A helical surface that mixes leucines and aromatic rings with charged side chains poses a chemical problem: how to cover the greasy parts without stranding polar groups away from water. Here that surface belongs to a helix-turn-helix transcriptional regulator from Vibrionaceae, and its partner is a 93-residue helical minibinder. All structures and binding outcomes are computed, not measured.

Target sequence: MPRSTCNNLHYTFPELTFRQYSILQAYSLGVTQKQIAVVHNITDSTVKEHLQAIRTKLGCHSTSDLRYIFLTRLLSECCYHFSHEK

Starting binder, the first baseline: MSEAKKKARVVLKKMGEAADVFERAIDKLLSGNPEKREEMMKQIDSFREMMEDFRDSIDELSEDEIYERMSTLLQVIIDLFNELKEEEEEAKQ

The two are predicted to dock like this:
Amino acid sequence: MPRSTCNNLHYTFPELTFRQYSILQAYSLGVTQKQIAVVHNITDSTVKEHLQAIRTKLGCHSTSDLRYIFLTRLLSECCYHFSHEK
Amino acid sequence: MSEAKKKARVVLKKMGEAADVFERAIDKLLSGNPEKREEMMKQIDSFREMMEDFRDSIDELSEDEIYERMSTLLQVIIDLFNELKEEEEEAKQ
């Protein structure tokens, strides 16, 4: 299996479904909404609906804030996971 | 300083912390595989070079270019994390 799907980190966003996490990750990596629609076999309109639902769940008011939230939370978990300091 | 530039500098600090943590994980998980350990350490060095180049360029980049650079660096982090997760799982077997 290609490792580009990166589902190993879905747990960092427990409020999101599998599909919502995958869409957020792709969006944050710069994948266009049209390409996200192709990958997920859904319409462009449905991708926009998912992104809006993700914004609501994360308390996010803008597209750039959505990417910023993804980056910072994901990086924090990557650090935490391998630190093992308890 | 623009909001995008301020956010990028915060993200770069966090990415540096992640690189430090990944180096320690590489040493721990790959102590028995020095060839793979060296390969992954070179990837960390390359990642740090990319971060420094981006940091030096921030004031000259447009907002779209800043987010493109952050997206590129994020993909590298995800790839490194996944590779280390694979080593972690193999070590448990």

## Mutant 1

The binder takes Met15Ile and Gln75Ile. Met15 rests on target Leu75, and Gln75 on target Leu29. With these mutations, the complex is predicted to form more readily, and the mutant becomes the baseline. Ile15 keeps its partner, while Ile75 only grazes target Thr5 and Leu29. Binder Ile77 and Ile78 gain nonpolar contacts, so the benefit may be indirect.

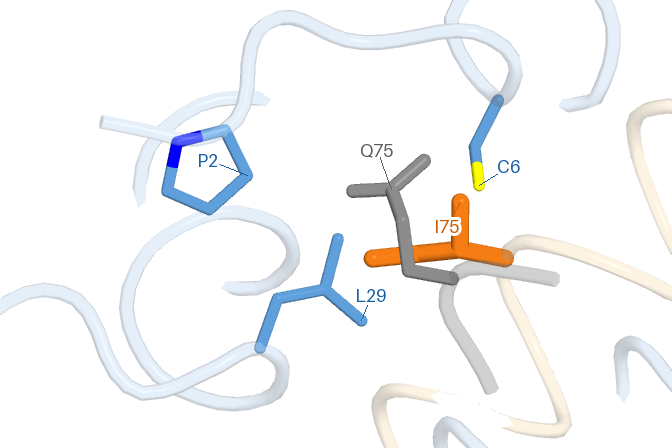
Gln75Ile near target Pro2, Cys6 and Leu29, with the old side chain gray, the new one orange and target residues blue. In every panel, a dashed line is a polar contact in that particular model; the text follows the consensus of the predictions, so the two can differ.

## Mutant 2

Lys14Leu and Lys28Arg replace lysines lying against target Leu75 and Glu85, respectively. Against the baseline, the pair likely loses on binding. Leu14 touches target Thr72 and Leu75, and Arg28 forms a salt bridge with target Glu85. Both look favorable, leaving binder Ile77's lost contact with target Cys78 as a possible cause.

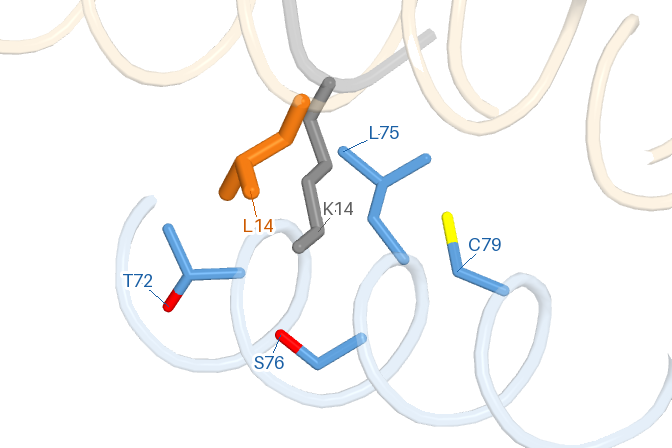
Lys14Leu beside target Thr72, Leu75, Ser76 and Cys79.

## Mutant 3

Lys7Gln, Val11Leu and Val21Ala come together. Lys7 pairs with target Asp65 and, like Val11, touches target Tyr68; Val21 meets target Phe82. The predicted effect on binding, judged against the baseline, is a large reduction. Leu11 adds target Leu71, but neutral Gln7 loses the salt bridge and Ala21 trades target Phe82 for Cys79. Either loss could outweigh the gain.

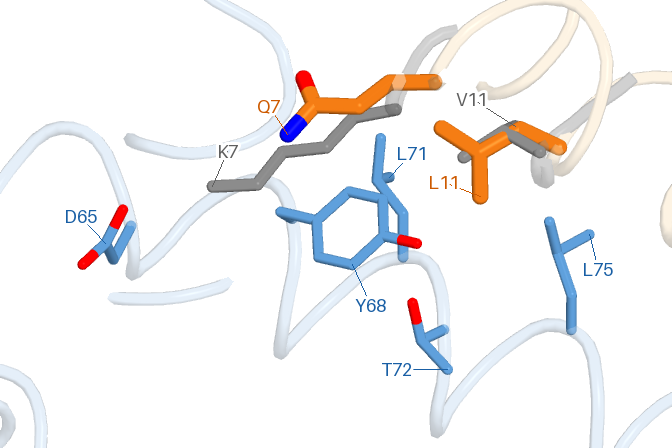
Val11Leu and Lys7Gln near target Asp65, Tyr68 and Leu71.

## Mutant 4

Val10His changes a residue brushing target Tyr68, and Asn82Leu one hydrogen-bonded to target Asn8. The computed effect on binding is negative. His10 gains a hydrogen bond to target Tyr68, while Leu82 only skims target Thr5 and Asn8. Giving up a polar partner for so little burial may be the cost.

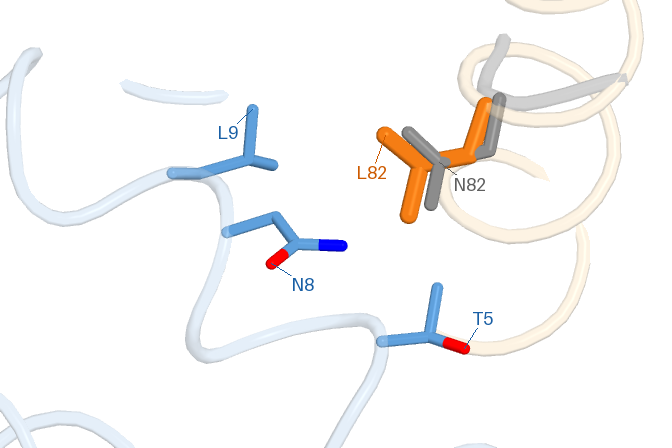
Asn82Leu beside target Thr5, Asn8 and Leu9.

## Mutant 5

This mutant combines Val21Ala, Lys28Arg and Ser71Gln. Val21 touches target Phe82, Lys28 touches target Glu85, and Ser71 hydrogen-bonds to the backbone of target Ser28 while contacting target Leu29. In their presence, modelled binding appears greatly diminished. Gln71 keeps the leucine contact without the hydrogen bond, and Ala21 and Arg28 barely reach the target. Several small anchors seem to loosen at once.

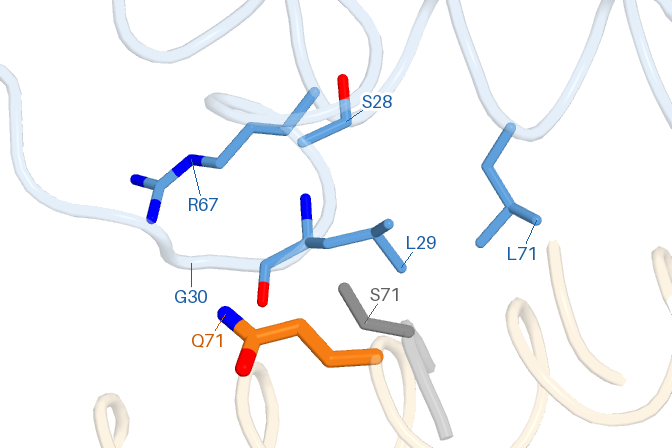
Ser71Gln near target Ser28, Leu29, Arg67 and Leu71.

## Mutant 6

Next come Tyr67Lys, Ser71Phe and Lys85Met. Tyr67 lies on target Arg67 and Leu71, Ser71 meets target Ser28 and Leu29, and Lys85 touches target His81 and Phe82. The combination is worth a look, because it improves predicted binding; it becomes the baseline.

The binder shifts. Phe71 settles against target Arg67, Tyr68 and Leu71, while Lys67 just reaches target Ser64. Met85 keeps lysine's partners without its charge, and binder Leu29 joins target Phe82. Unlike glutamine, a ring at position 71 may bury enough surface to repay the lost hydrogen bond, though the credit is shared.

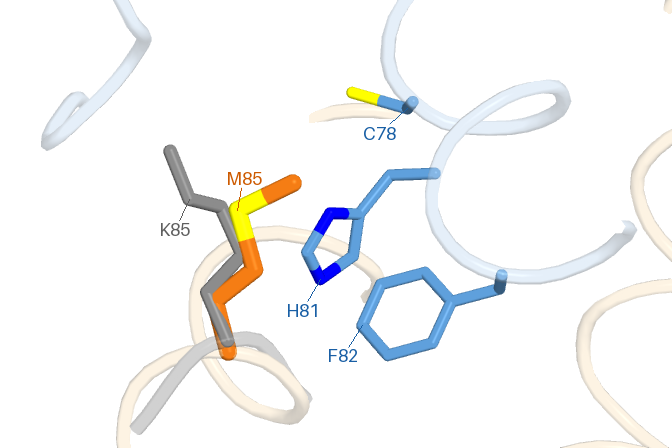
Lys85Met beside target Cys78, His81 and Phe82, with the old binder laid onto the new pose.

## Mutant 7

The mutations are Ile78Phe, Leu84Glu and Glu86Asp. Ile78 sits on target Leu74 and Leu75, Leu84 on target Phe82, and Glu86 grazes target Pro2. With these changes, the complex is expected to form far less readily. No reliable binding arrangement emerges, so new contacts cannot be read. Crowding at 78 and charge at 84 are plausible causes.

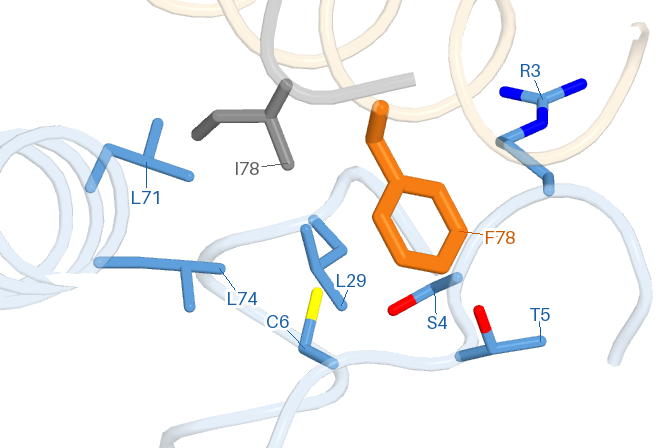
Ile78Phe laid onto the earlier pose, near target Cys6, Leu29, Leu71 and Leu74.

## Mutant 8

Lys67Arg, Ile78Pro and Met85Tyr alter a glancing contact with target Ser64, packing on target Leu74 and Leu75, and packing on target His81 and Phe82, respectively. Against the baseline, this set likely loses on binding. Arg67 changes little and Tyr85 adds target Cys6, but Pro78 keeps only target Leu74. Proline also lacks the backbone NH a helix needs, making it the leading suspect.

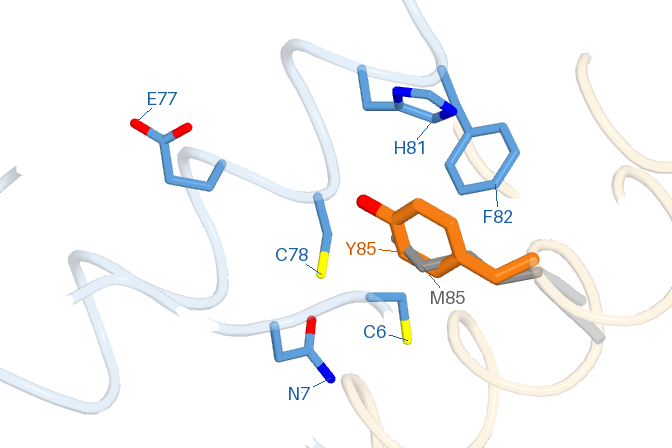
Met85Tyr near target Cys6, His81 and Phe82.

## Mutant 9

The binder takes Ala25Met, Leu74Met and Leu84Phe. Its Ala25 and Leu84 touch target Phe82, and its Leu74 touches target Leu71. Relative to the baseline, the predicted effect on binding is a large reduction. Each replacement keeps its partner, and Met74 adds target Leu75, but the binder moves and its Leu29 leaves target Phe82. Extra bulk around that ring may force the shift.

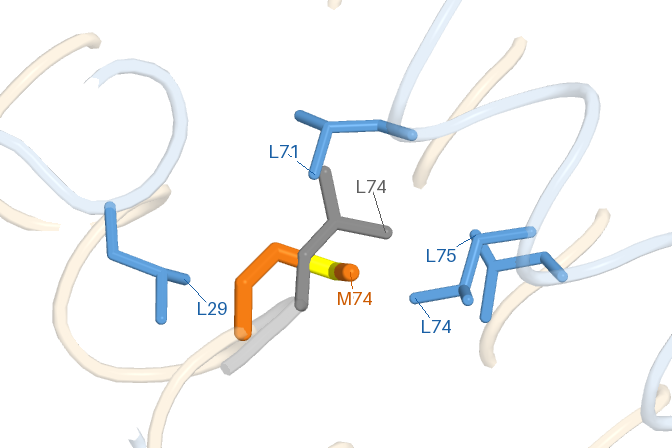
Leu74Met near target Leu71, Leu74 and Leu75, with the old binder laid onto the new pose.

## Mutant 10

Ile15Met, Lys28Arg and Glu60Lys are combined. Ile15 brushes target Leu75, Lys28 hydrogen-bonds to the backbone of target Glu85, and Glu60 has no lasting target contact. The computed effect on binding is positive, making this the baseline. Met15 and Lys60 remain peripheral, while Arg28 bonds to the backbone of target Phe82. That bond may suit the current pose, but Lys28Arg also appears in two losing mutants, so the cause is uncertain.

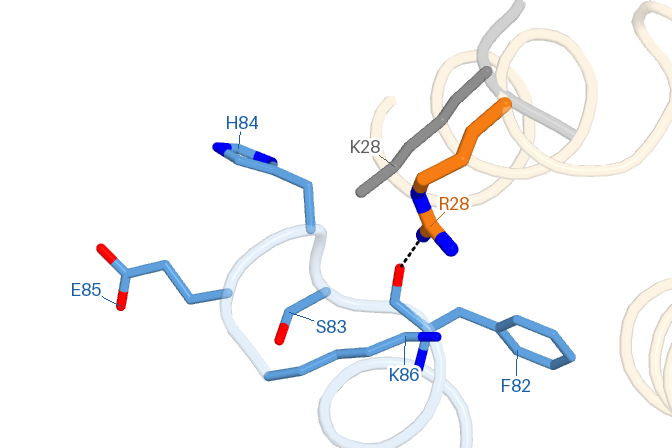
Lys28Arg near target Phe82, Ser83 and Glu85.

## Mutant 11

This mutant carries Met70Glu, Phe81Lys and Leu84Val. Met70 touches target Tyr68; Phe81 spans target Leu75, Cys78, Cys79 and Phe82; Leu84 meets target Phe82. In their presence, modelled binding appears sharply diminished. The binder shifts, Glu70 pairs with target Arg67, and Val84 keeps its partner, but Lys81 retains only target Cys78. A salt bridge probably cannot replace the ring's broad nonpolar coverage.

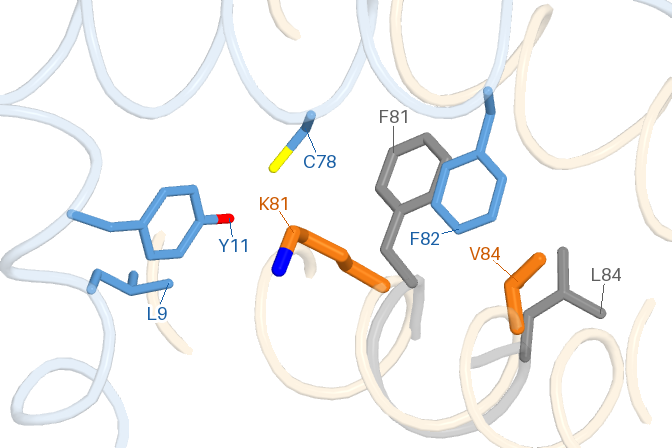
Phe81Lys and Leu84Val near target Cys78 and Phe82, with the old binder laid onto the new pose.

## Mutant 12

Here the mutations are Lys7Arg, Leu29Asn and Lys67Glu. Lys7 engages target Asp65 and Tyr68, binder Leu29 covers target Phe82, and Lys67 skims target Ser64. The set merits attention because it greatly impairs predicted binding. Arg7 preserves its contacts and Glu67 pairs with target Arg67, yet Asn29 loses its hold. The binder shifts, and its Met70 and Phe71 leave target Tyr68. Lost packing again seems to outweigh charge pairing.

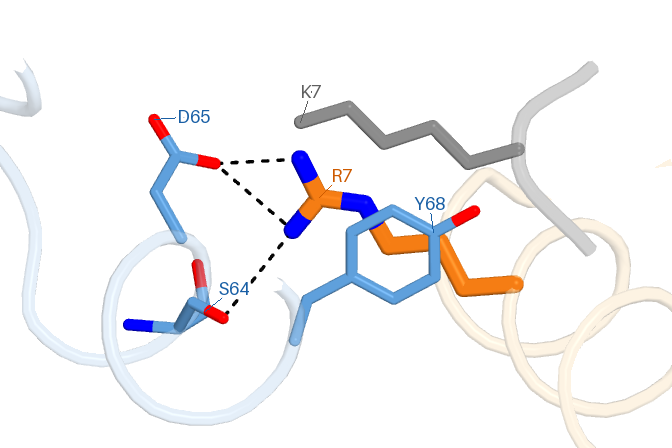
Lys7Arg beside target Ser64, Asp65 and Tyr68.

## Mutant 13

Ile78Met replaces a residue nestled against target Leu71, Leu74 and Leu75, and Leu84Ile one on target Phe82. With both, the complex is predicted to form much less readily. In a shifted pose, Met78 touches target Cys6 and Leu74, while Ile84 keeps its partner. Both remain hydrophobic, which suggests that shape matters at one or both positions.

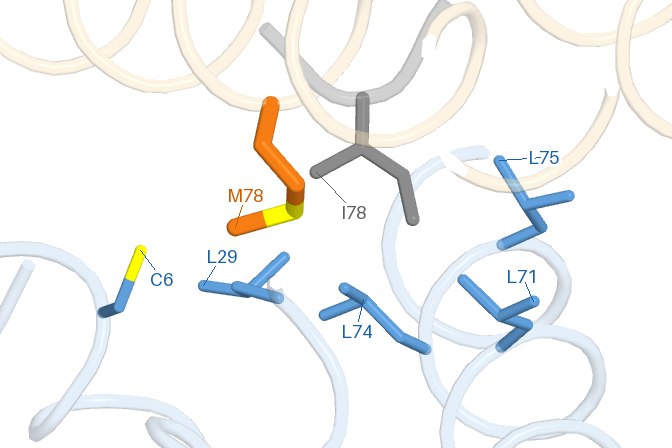
Ile78Met among target Cys6, Leu71, Leu74 and Leu75.

## Mutant 14

Arg28Leu and Leu84His both concern target Phe82: Arg28 bonds to its backbone and Leu84 packs against it. Against the baseline, the pair likely loses heavily on binding. No dependable pose results. Leucine's side chain cannot donate the hydrogen bond and histidine is more polar, so both holds may weaken.

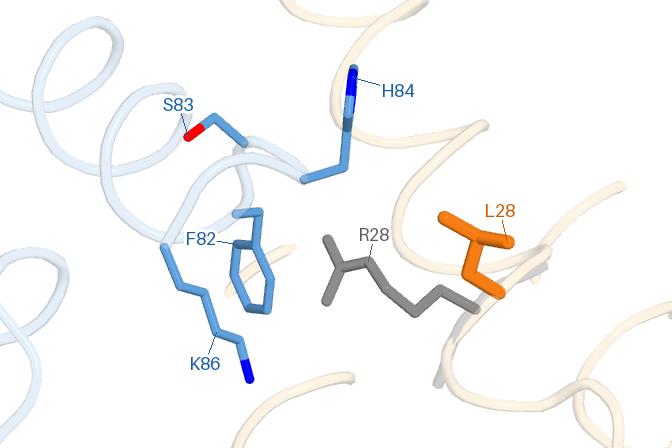
Arg28Leu laid onto the earlier pose, near target Phe82, Ser83 and His84.

## Mutant 15

The binder takes Lys7Met, Ile77Trp and Leu84Arg. Lys7 engages target Asp65 and Tyr68, Ile77 touches target Leu75, and Leu84 touches target Phe82. The expected effect on binding, judged against the baseline, is a steep reduction. The complex has no trustworthy structure. A missing ion pair, a bulky indole or a charge replacing leucine could each contribute.

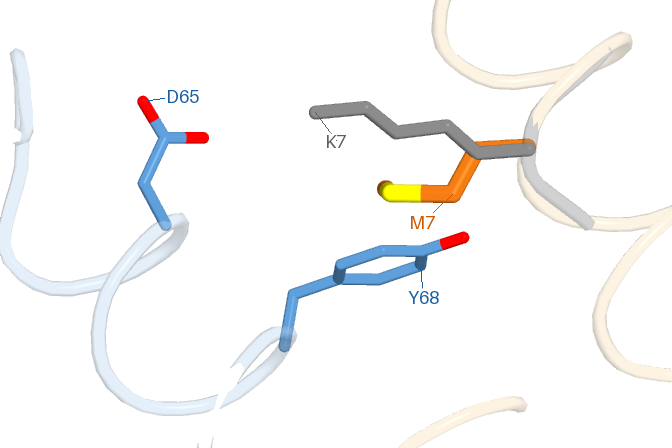
Lys7Met laid onto the earlier pose, beside target Asp65 and Tyr68.

## Mutant 16

Lys7Gln and Ile78Phe alter the contacts with target Asp65 and Tyr68 and with target Leu71, Leu74 and Leu75, respectively. The computed effect on binding is strongly negative. Gln7 keeps only target Tyr68, and Phe78 lies against target Leu29, Leu74 and Cys78. Binder Arg28 and Leu29 both release target Phe82, suggesting a poorer fit on top of the lost salt bridge.

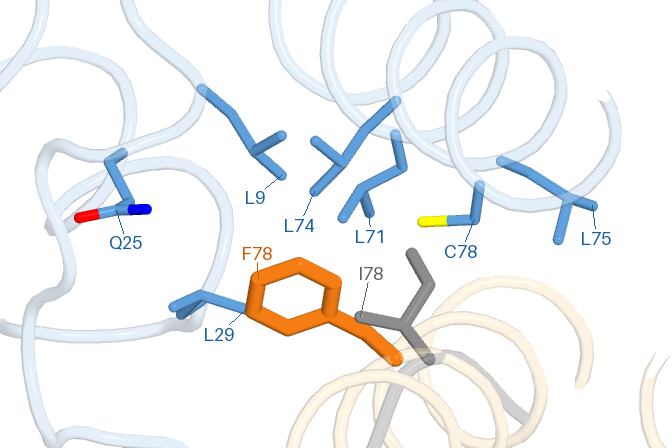
Ile78Phe among target Leu29, Leu74 and Cys78.

## What the target asks of a binder

The best design is mutant 10, with a confidently modelled interface and far better predicted binding than the start. It carries Lys28Arg, Glu60Lys, Tyr67Lys, Ser71Phe, Gln75Ile and Lys85Met, with position 15 back at methionine.

Final binder: MSEAKKKARVVLKKMGEAADVFERAIDRLLSGNPEKREEMMKQIDSFREMMEDFRDSIDKLSEDEIKERMFTLLIVIIDLFNELMEEEEEAKQ

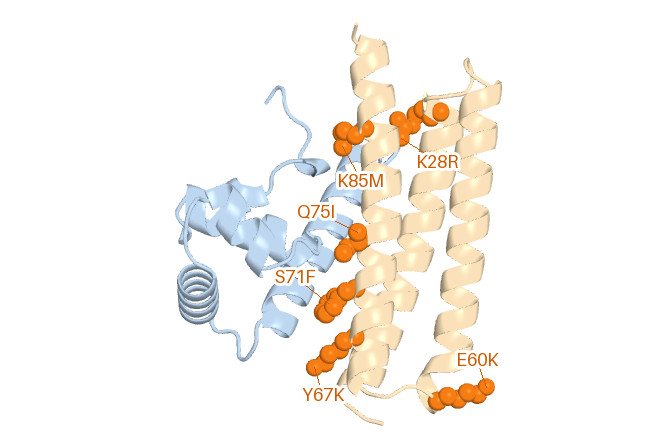
The final complex, with the target pale blue, the binder pale orange and side chains that differ from the start as orange spheres.

The predictions favor a closely fitted hydrophobic face, although mutations always come in groups and individual roles are inferred. On the binder's third helix, Phe71 covers target Arg67, Tyr68 and Leu71; aliphatic residues at 74, 75, 77 and 78 meet the target's leucines; and Phe81 reaches from target Leu75 to Phe82. Binder Val21, Ala25, Leu29, Leu84 and Met85 surround target Phe82 with small to medium nonpolar side chains. At the edges, the favored polar contacts join binder Lys7 to target Asp65, binder Arg28 to the backbone of target Phe82, and binder Glu88 to target His81.

The predictions argue against replacing binder Ile78 or Leu84, even with hydrophobic relatives, and against removing the charge at 7. They also disfavor polar residues at 29 or 81, extra bulk around target Phe82, and salt bridges gained at the expense of nonpolar packing.